Side-chain swaps in an antibody Fv directed at a cupin domain-containing protein

The surface that the antibody covered on its target, a cupin domain-containing protein, combined strands bearing hydrophobic and basic side chains with neighbouring loops and the C-terminal tail.

Target sequence: MPIIRLYTGDDGQSHIEELDLESHPELAALQSTTGIVFRRVEPGYFSDWHCAPRRQFVITLEGEVEIGLGDGTVHRFGPGHATLAEDLTGQGHTTRAVGDRPRLTATVPLDG

Starting Fv: VH: EVQLVQSGAEVKKPGESLKISCKGSGYTFTDYWIGWVRQMPGKGLEWMGIIHAGESVIRYSPSFQGQVTISADKSITTAYLQWSSLKASDTAMYYCARSIGKSDVFEFGLWGQGTLVTVSS VL: DIVMTQTPLSSPVTLGQPASISCRSSQSLFHHDYGELLSWLQQRPGQPPRLLIYEASNRASGVPDRFSGSGAGTDFTLKISRVEAEDVGVYYCMQYANTTPTFGGGTKVEIK

Predicted structure:
Amino acid sequence: MPIIRLYTGDDGQSHIEELDLESHPELAALQSTTGIVFRRVEPGYFSDWHCAPRRQFVITLEGEVEIGLGDGTVHRFGPGHATLAEDLTGQGHTTRAVGDRPRLTATVPLDG
Amino acid sequence: EVQLVQSGAEVKKPGESLKISCKGSGYTFTDYWIGWVRQMPGKGLEWMGIIHAGESVIRYSPSFQGQVTISADKSITTAYLQWSSLKASDTAMYYCARSIGKSDVFEFGLWGQGTLVTVSS
Amino acid sequence: DIVMTQTPLSSPVTLGQPASISCRSSQSLFHHDYGELLSWLQQRPGQPPRLLIYEASNRASGVPDRFSGSGAGTDFTLKISRVEAEDVGVYYCMQYANTTPTFGGGTKVEIK
């Protein structure tokens, strides 16, 4: 439930699915990464429609994000959530830092 | 060694079709993105589109959507750029380029040698 | 589309002296989860492009440390600390912050 996947569906739109460890055992195995970067941004940051430029995990440590999808829905995530971002094609999504606290993330680009 | 080897120079007339190739070797072809970049004579670089060689997921620049076809044949580790009807304005050098890693899309770390396409009456 | 403007158009440089190339974007290339989404490429005379820098400041494998990238938001710089004869060529910035990558117009570096 706290781990979600952001991916491109057959309709060319970004979708969100929950990743459960029992049904996704690959999450419990070691994964190759290129490193880890911590970033902070103030509420009100907005990135308009874009695809993920690479596959990575984004772990929210503080603050909240809203992810906007092509179907008009908006999905909000906060501390304790991890997003596997892999919507590399299609319309992509929007990203907005929200709430009253700065958003602090750990980002972990995948190498494989 | 890891490399991209492109097909040789082409001299064509307007209206003819053309398919140029980019063969990847020395790495797992199906794990990486391959992009195509045009360079018109004396001009800069233009991104045309990309393909994930294993999943055959394709994305075109809006300027090239409907103008070219990008494809790949994973059995021979080769990506393709194709025109159904060439124009004189298609005269250019065409490069293929592979992403640095398996997960990034636009960080083109490996380049083919280029294919010169000349279209003239 | 994000417009990329490079200056200068031509940079004649004395061997062993530094060179500095500027790239300005029409909108921010910063993404909170991905960093500064800008690359620098080198194209020597008669050769294909070669990746020098990705994510604004990371040197690609095999690139000498005399090349460095810096900048954020809309203003980016490629520096060559000590120009060598092999550095002659055209340098391009490329943004990949949205769904359509675009290049700057190029800066020609030449030995005077």

Numbering is sequential along each chain; antibody residues carry VH or VL, and unprefixed residues belong to the target. CDR-L1 lay against the strands around R39, V41, Y45 and R103, while VH met the loops around P53 and L88, and the tail. All structures and binding outcomes were computational estimates, and none was measured. Each trial was compared with the best design so far, called the reference.

1. The swap VL G35->T replaced a glycine that only grazed R39. Computed binding went down sharply, and no reliable pose emerged. A branched side chain may have crowded the loop or disfavoured a backbone shape open to glycine.

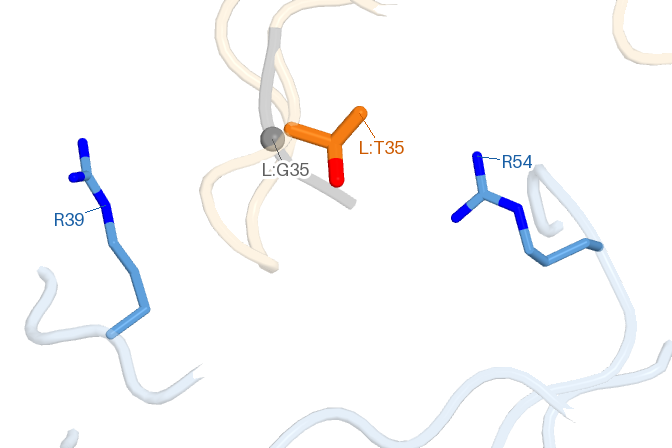
VL G35->T near R39 and R54, with the old side chain gray, the new one orange and target residues blue. Only one of the repeated predictions is pictured each time, with dashes for its possible hydrogen bonds; the description keeps to bonds found in a majority of the models.

2. In CDR-H3, VH K102->Q altered a lysine resting on the terminal G112. The variant came out far behind in the prediction and could not be placed with confidence. The positive charge may have mattered beside acidic D111 and the chain end.

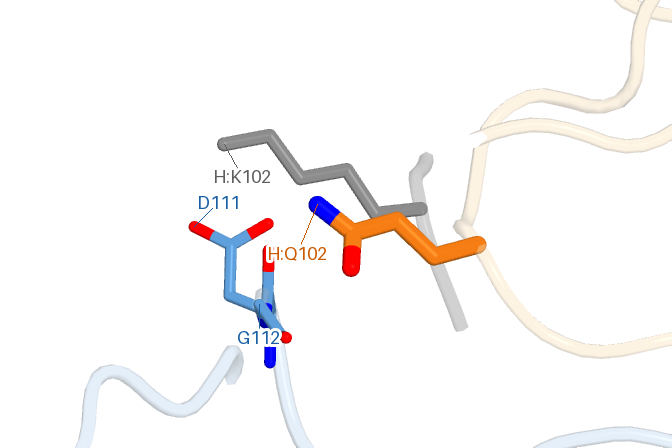
VH K102->Q laid onto the earlier design's pose, beside D111 and G112.

3. VL H32->F changed a histidine that contacted R39, R40, V41, Y45, R103 and T105, its backbone hydrogen-bonded to Y45. Computed binding was essentially unchanged, and the reference stood. Phenylalanine still touched V41, Y45 and R103 but traded the other contacts for V65, T95 and R96, apparently an even exchange.

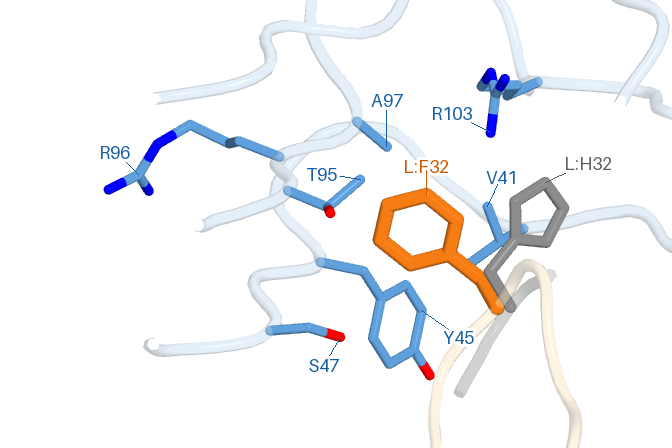
VL H32->F among V41, Y45, T95, R96 and R103.

4. VL H32->E put an acid in place of the same histidine, next to R39 and R103. This was predicted to diminish binding greatly. No dependable pose was found, so contacts offered no explanation; burying a charge near V41 and Y45 may have been costly.

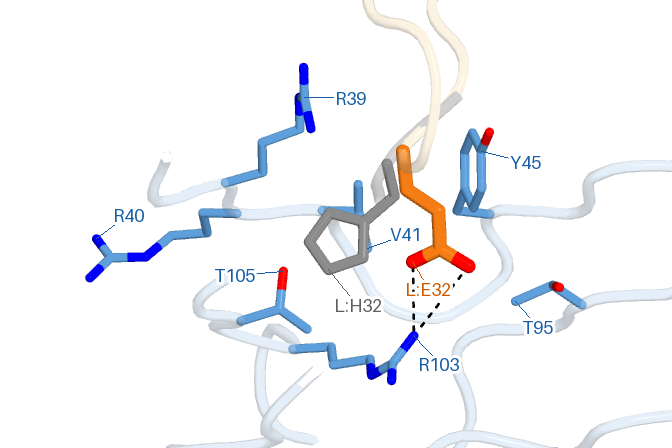
VL H32->E with R39, V41, Y45 and R103.

5. VL H32->W enlarged the ring lying against V41 and Y45. Computed binding fell steeply, and the antibody's placement became uncertain. Since phenylalanine had been tolerated, tryptophan plausibly exceeded the available space.

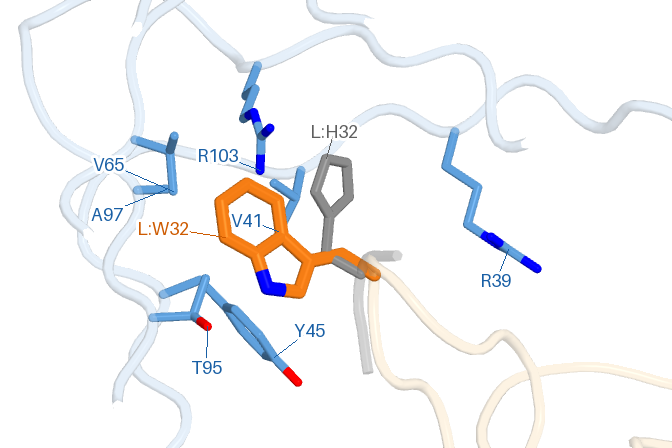
VL H32->W with V41, Y45, V65 and R103.

6. In CDR-H2, VH R59->Y replaced an arginine that touched C51 and T89 and hydrogen-bonded to the L88 backbone. The swap was expected to reduce affinity. Tyrosine merely brushed T89 and G90; elsewhere, VL Y96 reached P53 and VL Y34 stopped packing against R54. The rigid ring probably could not follow this loop as arginine had.

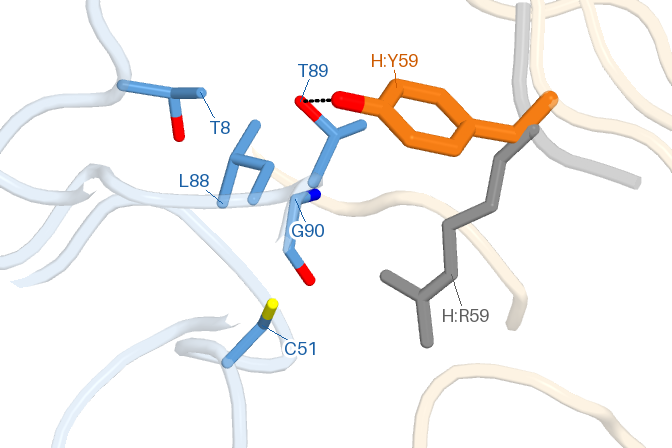
VH R59->Y beside C51, L88, T89 and G90.

7. VL H32->S removed the ring that sat among R39, V41, Y45 and R103. The variant came out ahead in the prediction and became the reference. Serine touched only V41 and Y45, keeping the backbone hydrogen bond, while VL F30 gained contact with V41. A small, neutral residue perhaps let the loop settle more comfortably against the strands.

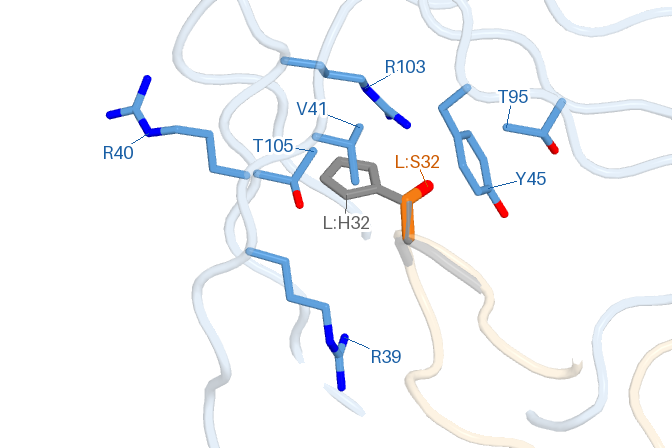
VL H32->S among R39, V41, Y45, R103 and T105.

8. VL F30->L exchanged the phenylalanine that now lay on V41 and Y45. A large reduction in affinity was predicted, with no trustworthy pose. Leucine is also hydrophobic, which suggested that this patch called for the breadth of an aromatic ring.

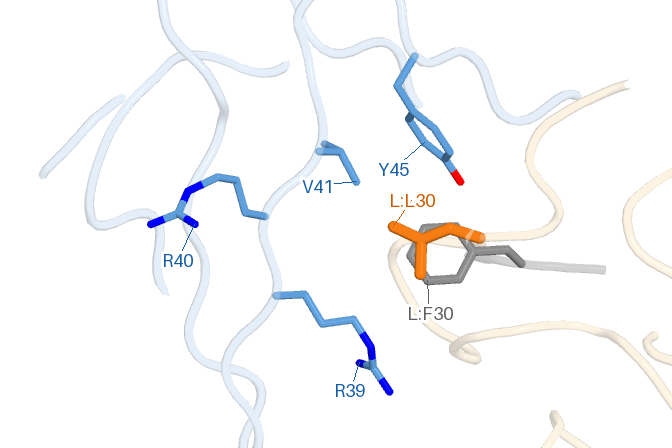
VL F30->L next to R39, R40, V41 and Y45.

9. VL Y34->W altered a tyrosine nestled against A52, P53, R54 and Q56. The prediction was about level, and tyrosine was retained. Tryptophan kept A52, P53 and Q56, reached A85, and replaced the packing against R54 with a hydrogen bond to its backbone. The site seemed to accommodate either ring.

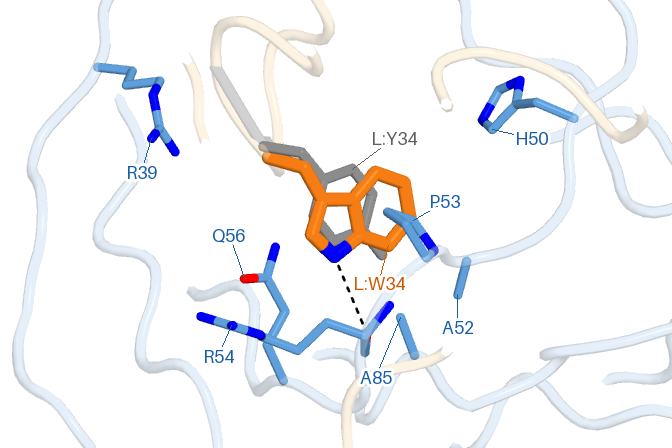
VL Y34->W with A52, P53, R54, Q56 and A85.

10. VL H31->L replaced a histidine that both leaned on H50 and hydrogen-bonded to it. The swap was predicted to boost binding and joined VL S32 in the reference. Leucine contacted H50 without that bond, and the VL Y34 backbone gained a hydrogen bond to R39. Nonpolar packing may have been worth more here than a polar contact competing with water.

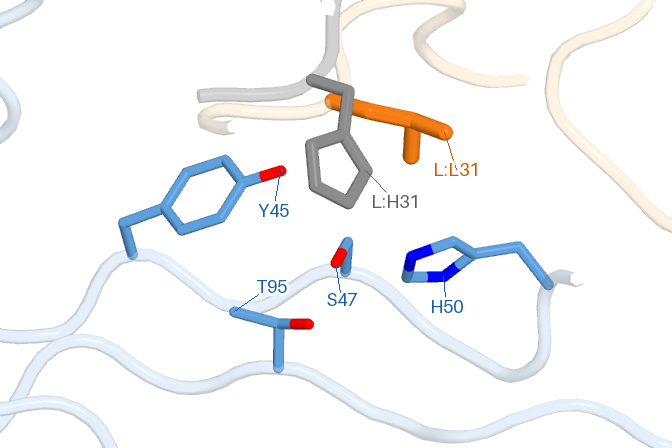
VL H31->L near Y45, S47, H50 and T95.

11. VL L31->N substituted a small amide for the leucine against H50. Computed binding went down, so leucine stayed. Asparagine hydrogen-bonded to S47 and H50, but the bond from VL Y34 to R39 disappeared. Both polar residues tried here lacked that bond, hinting that leucine helped to position the loop.

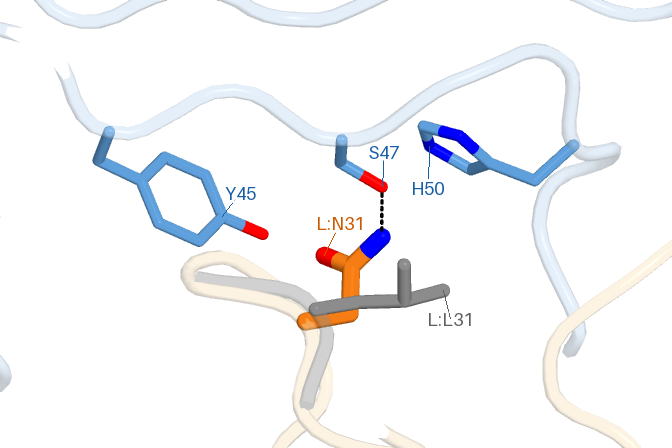
VL L31->N beside Y45, S47 and H50.

12. VL D33->G removed a side chain that touched V58 and formed a salt bridge with R103, at a position whose backbone bonded to R39 and Q56. The variant came out behind in the prediction. The backbone bonds survived, but the side-chain contacts vanished and VL S32 lost V41. The aspartate likely anchored the loop by pairing with the arginine.

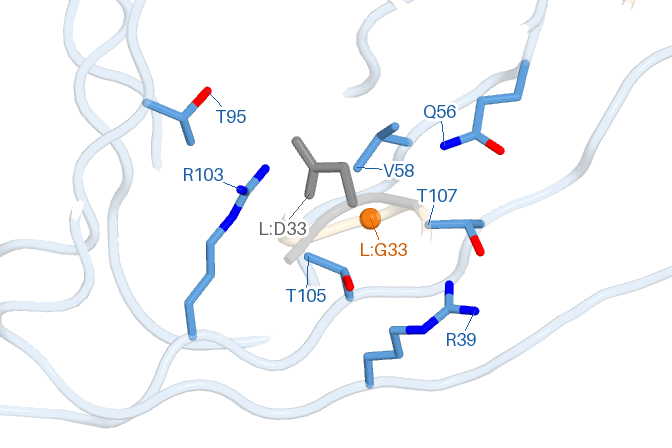
VL D33->G with R39, Q56, V58 and R103.

13. VH S103->Q lengthened a serine that lay against R55, paired with it backbone to backbone, and hydrogen-bonded to the L110 main chain. This was expected to reduce affinity. Glutamine kept the pairing, touched R55, L110 and G112, and bonded to R55 and the G112 backbone. However, the L110 bond was lost and VH K102 left G112, so the longer side chain may have displaced a useful neighbour.

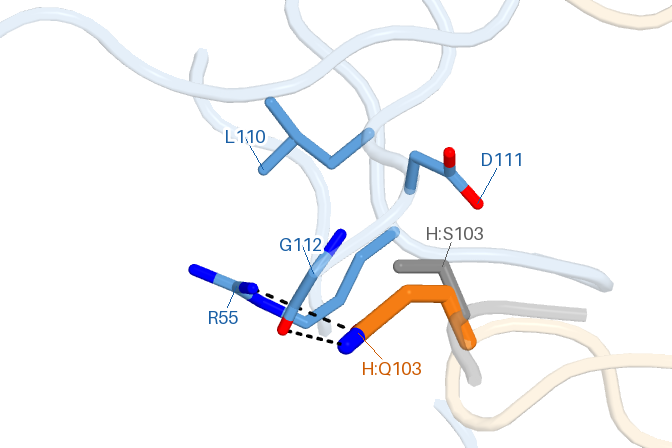
VH S103->Q near R55, L110, D111 and G112.

14. VL S32->D introduced a charge where serine touched V41 and Y45. Computed binding dropped. Aspartate kept V41 and made a salt bridge with R103, but lost Y45, its backbone bonding to S47 instead. VL Y34 shifted its packing from R54 to H50, which VL T99 no longer touched. As with glutamate, a nearby arginine was apparently not enough to make an acid favourable.

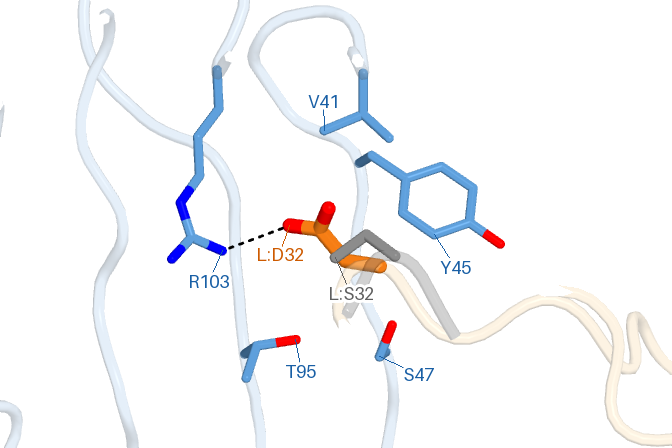
VL S32->D among V41, Y45, S47 and R103.

15. VL Y34->N shortened the tyrosine that covered A52, P53, R54 and Q56 and bonded through its backbone to R39 and R54. Predicted affinity hardly moved, leaving the reference in place. Asparagine kept P53 and the R39 bond and hydrogen-bonded to Q56, while the VL D33 backbone switched from Q56 to T107. The new polar contacts may have offset the lost packing.

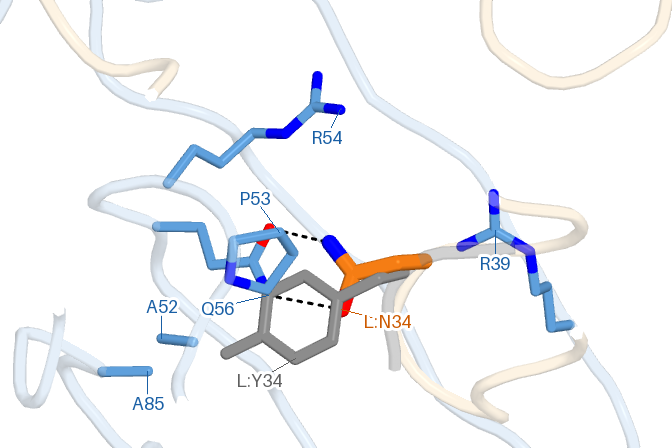
VL Y34->N with R39, A52, P53, R54 and Q56.

The best design overall carried VL H31->L + VL H32->S. It came out far ahead of the starting Fv in the prediction, with moderate confidence in the modelled interface.

Final Fv: VH: EVQLVQSGAEVKKPGESLKISCKGSGYTFTDYWIGWVRQMPGKGLEWMGIIHAGESVIRYSPSFQGQVTISADKSITTAYLQWSSLKASDTAMYYCARSIGKSDVFEFGLWGQGTLVTVSS VL: DIVMTQTPLSSPVTLGQPASISCRSSQSLFLSDYGELLSWLQQRPGQPPRLLIYEASNRASGVPDRFSGSGAGTDFTLKISRVEAEDVGVYYCMQYANTTPTFGGGTKVEIK

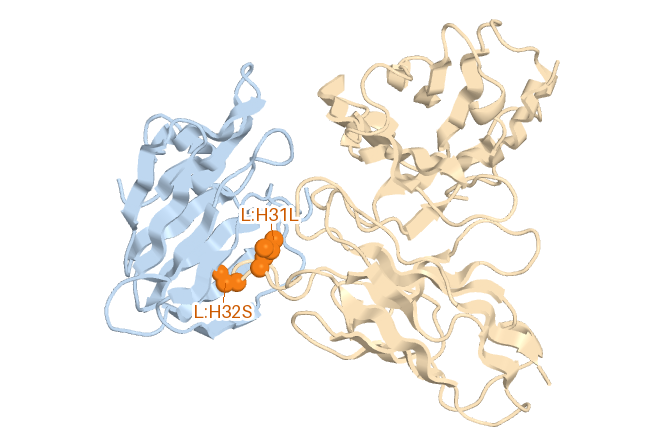
The whole final complex, with the target pale blue, the antibody pale orange and the side chains of VL L31 and VL S32 as orange spheres.

For this target, the predictions favoured an interface built around CDR-L1: an aromatic ring at VL 30 over V41 and Y45, a nonpolar side chain at VL 31 against H50, a small neutral one at VL 32, aspartate at VL 33 for R103, and glycine at VL 35. VL 34 was more permissive, accepting tyrosine, tryptophan or asparagine. In the heavy chain, they preferred arginine at VH 59 beside T89, with lysine at VH 102 and a compact serine at VH 103 by the tail. VH W33, VH V57 and VH V105 on the L88–T89 loop, and the salt bridge from VL E55 to R54, also formed part of the modelled interface but went untested.

The changes to avoid, by the same predictions, were an acid or tryptophan at VL 32, a polar residue at VL 31, and loss of the VL F30 ring, the VL G35 flexibility or the charges of VL D33 and VH K102. Added hydrogen bonds and salt bridges did not raise computed binding when they came at the expense of neighbouring contacts.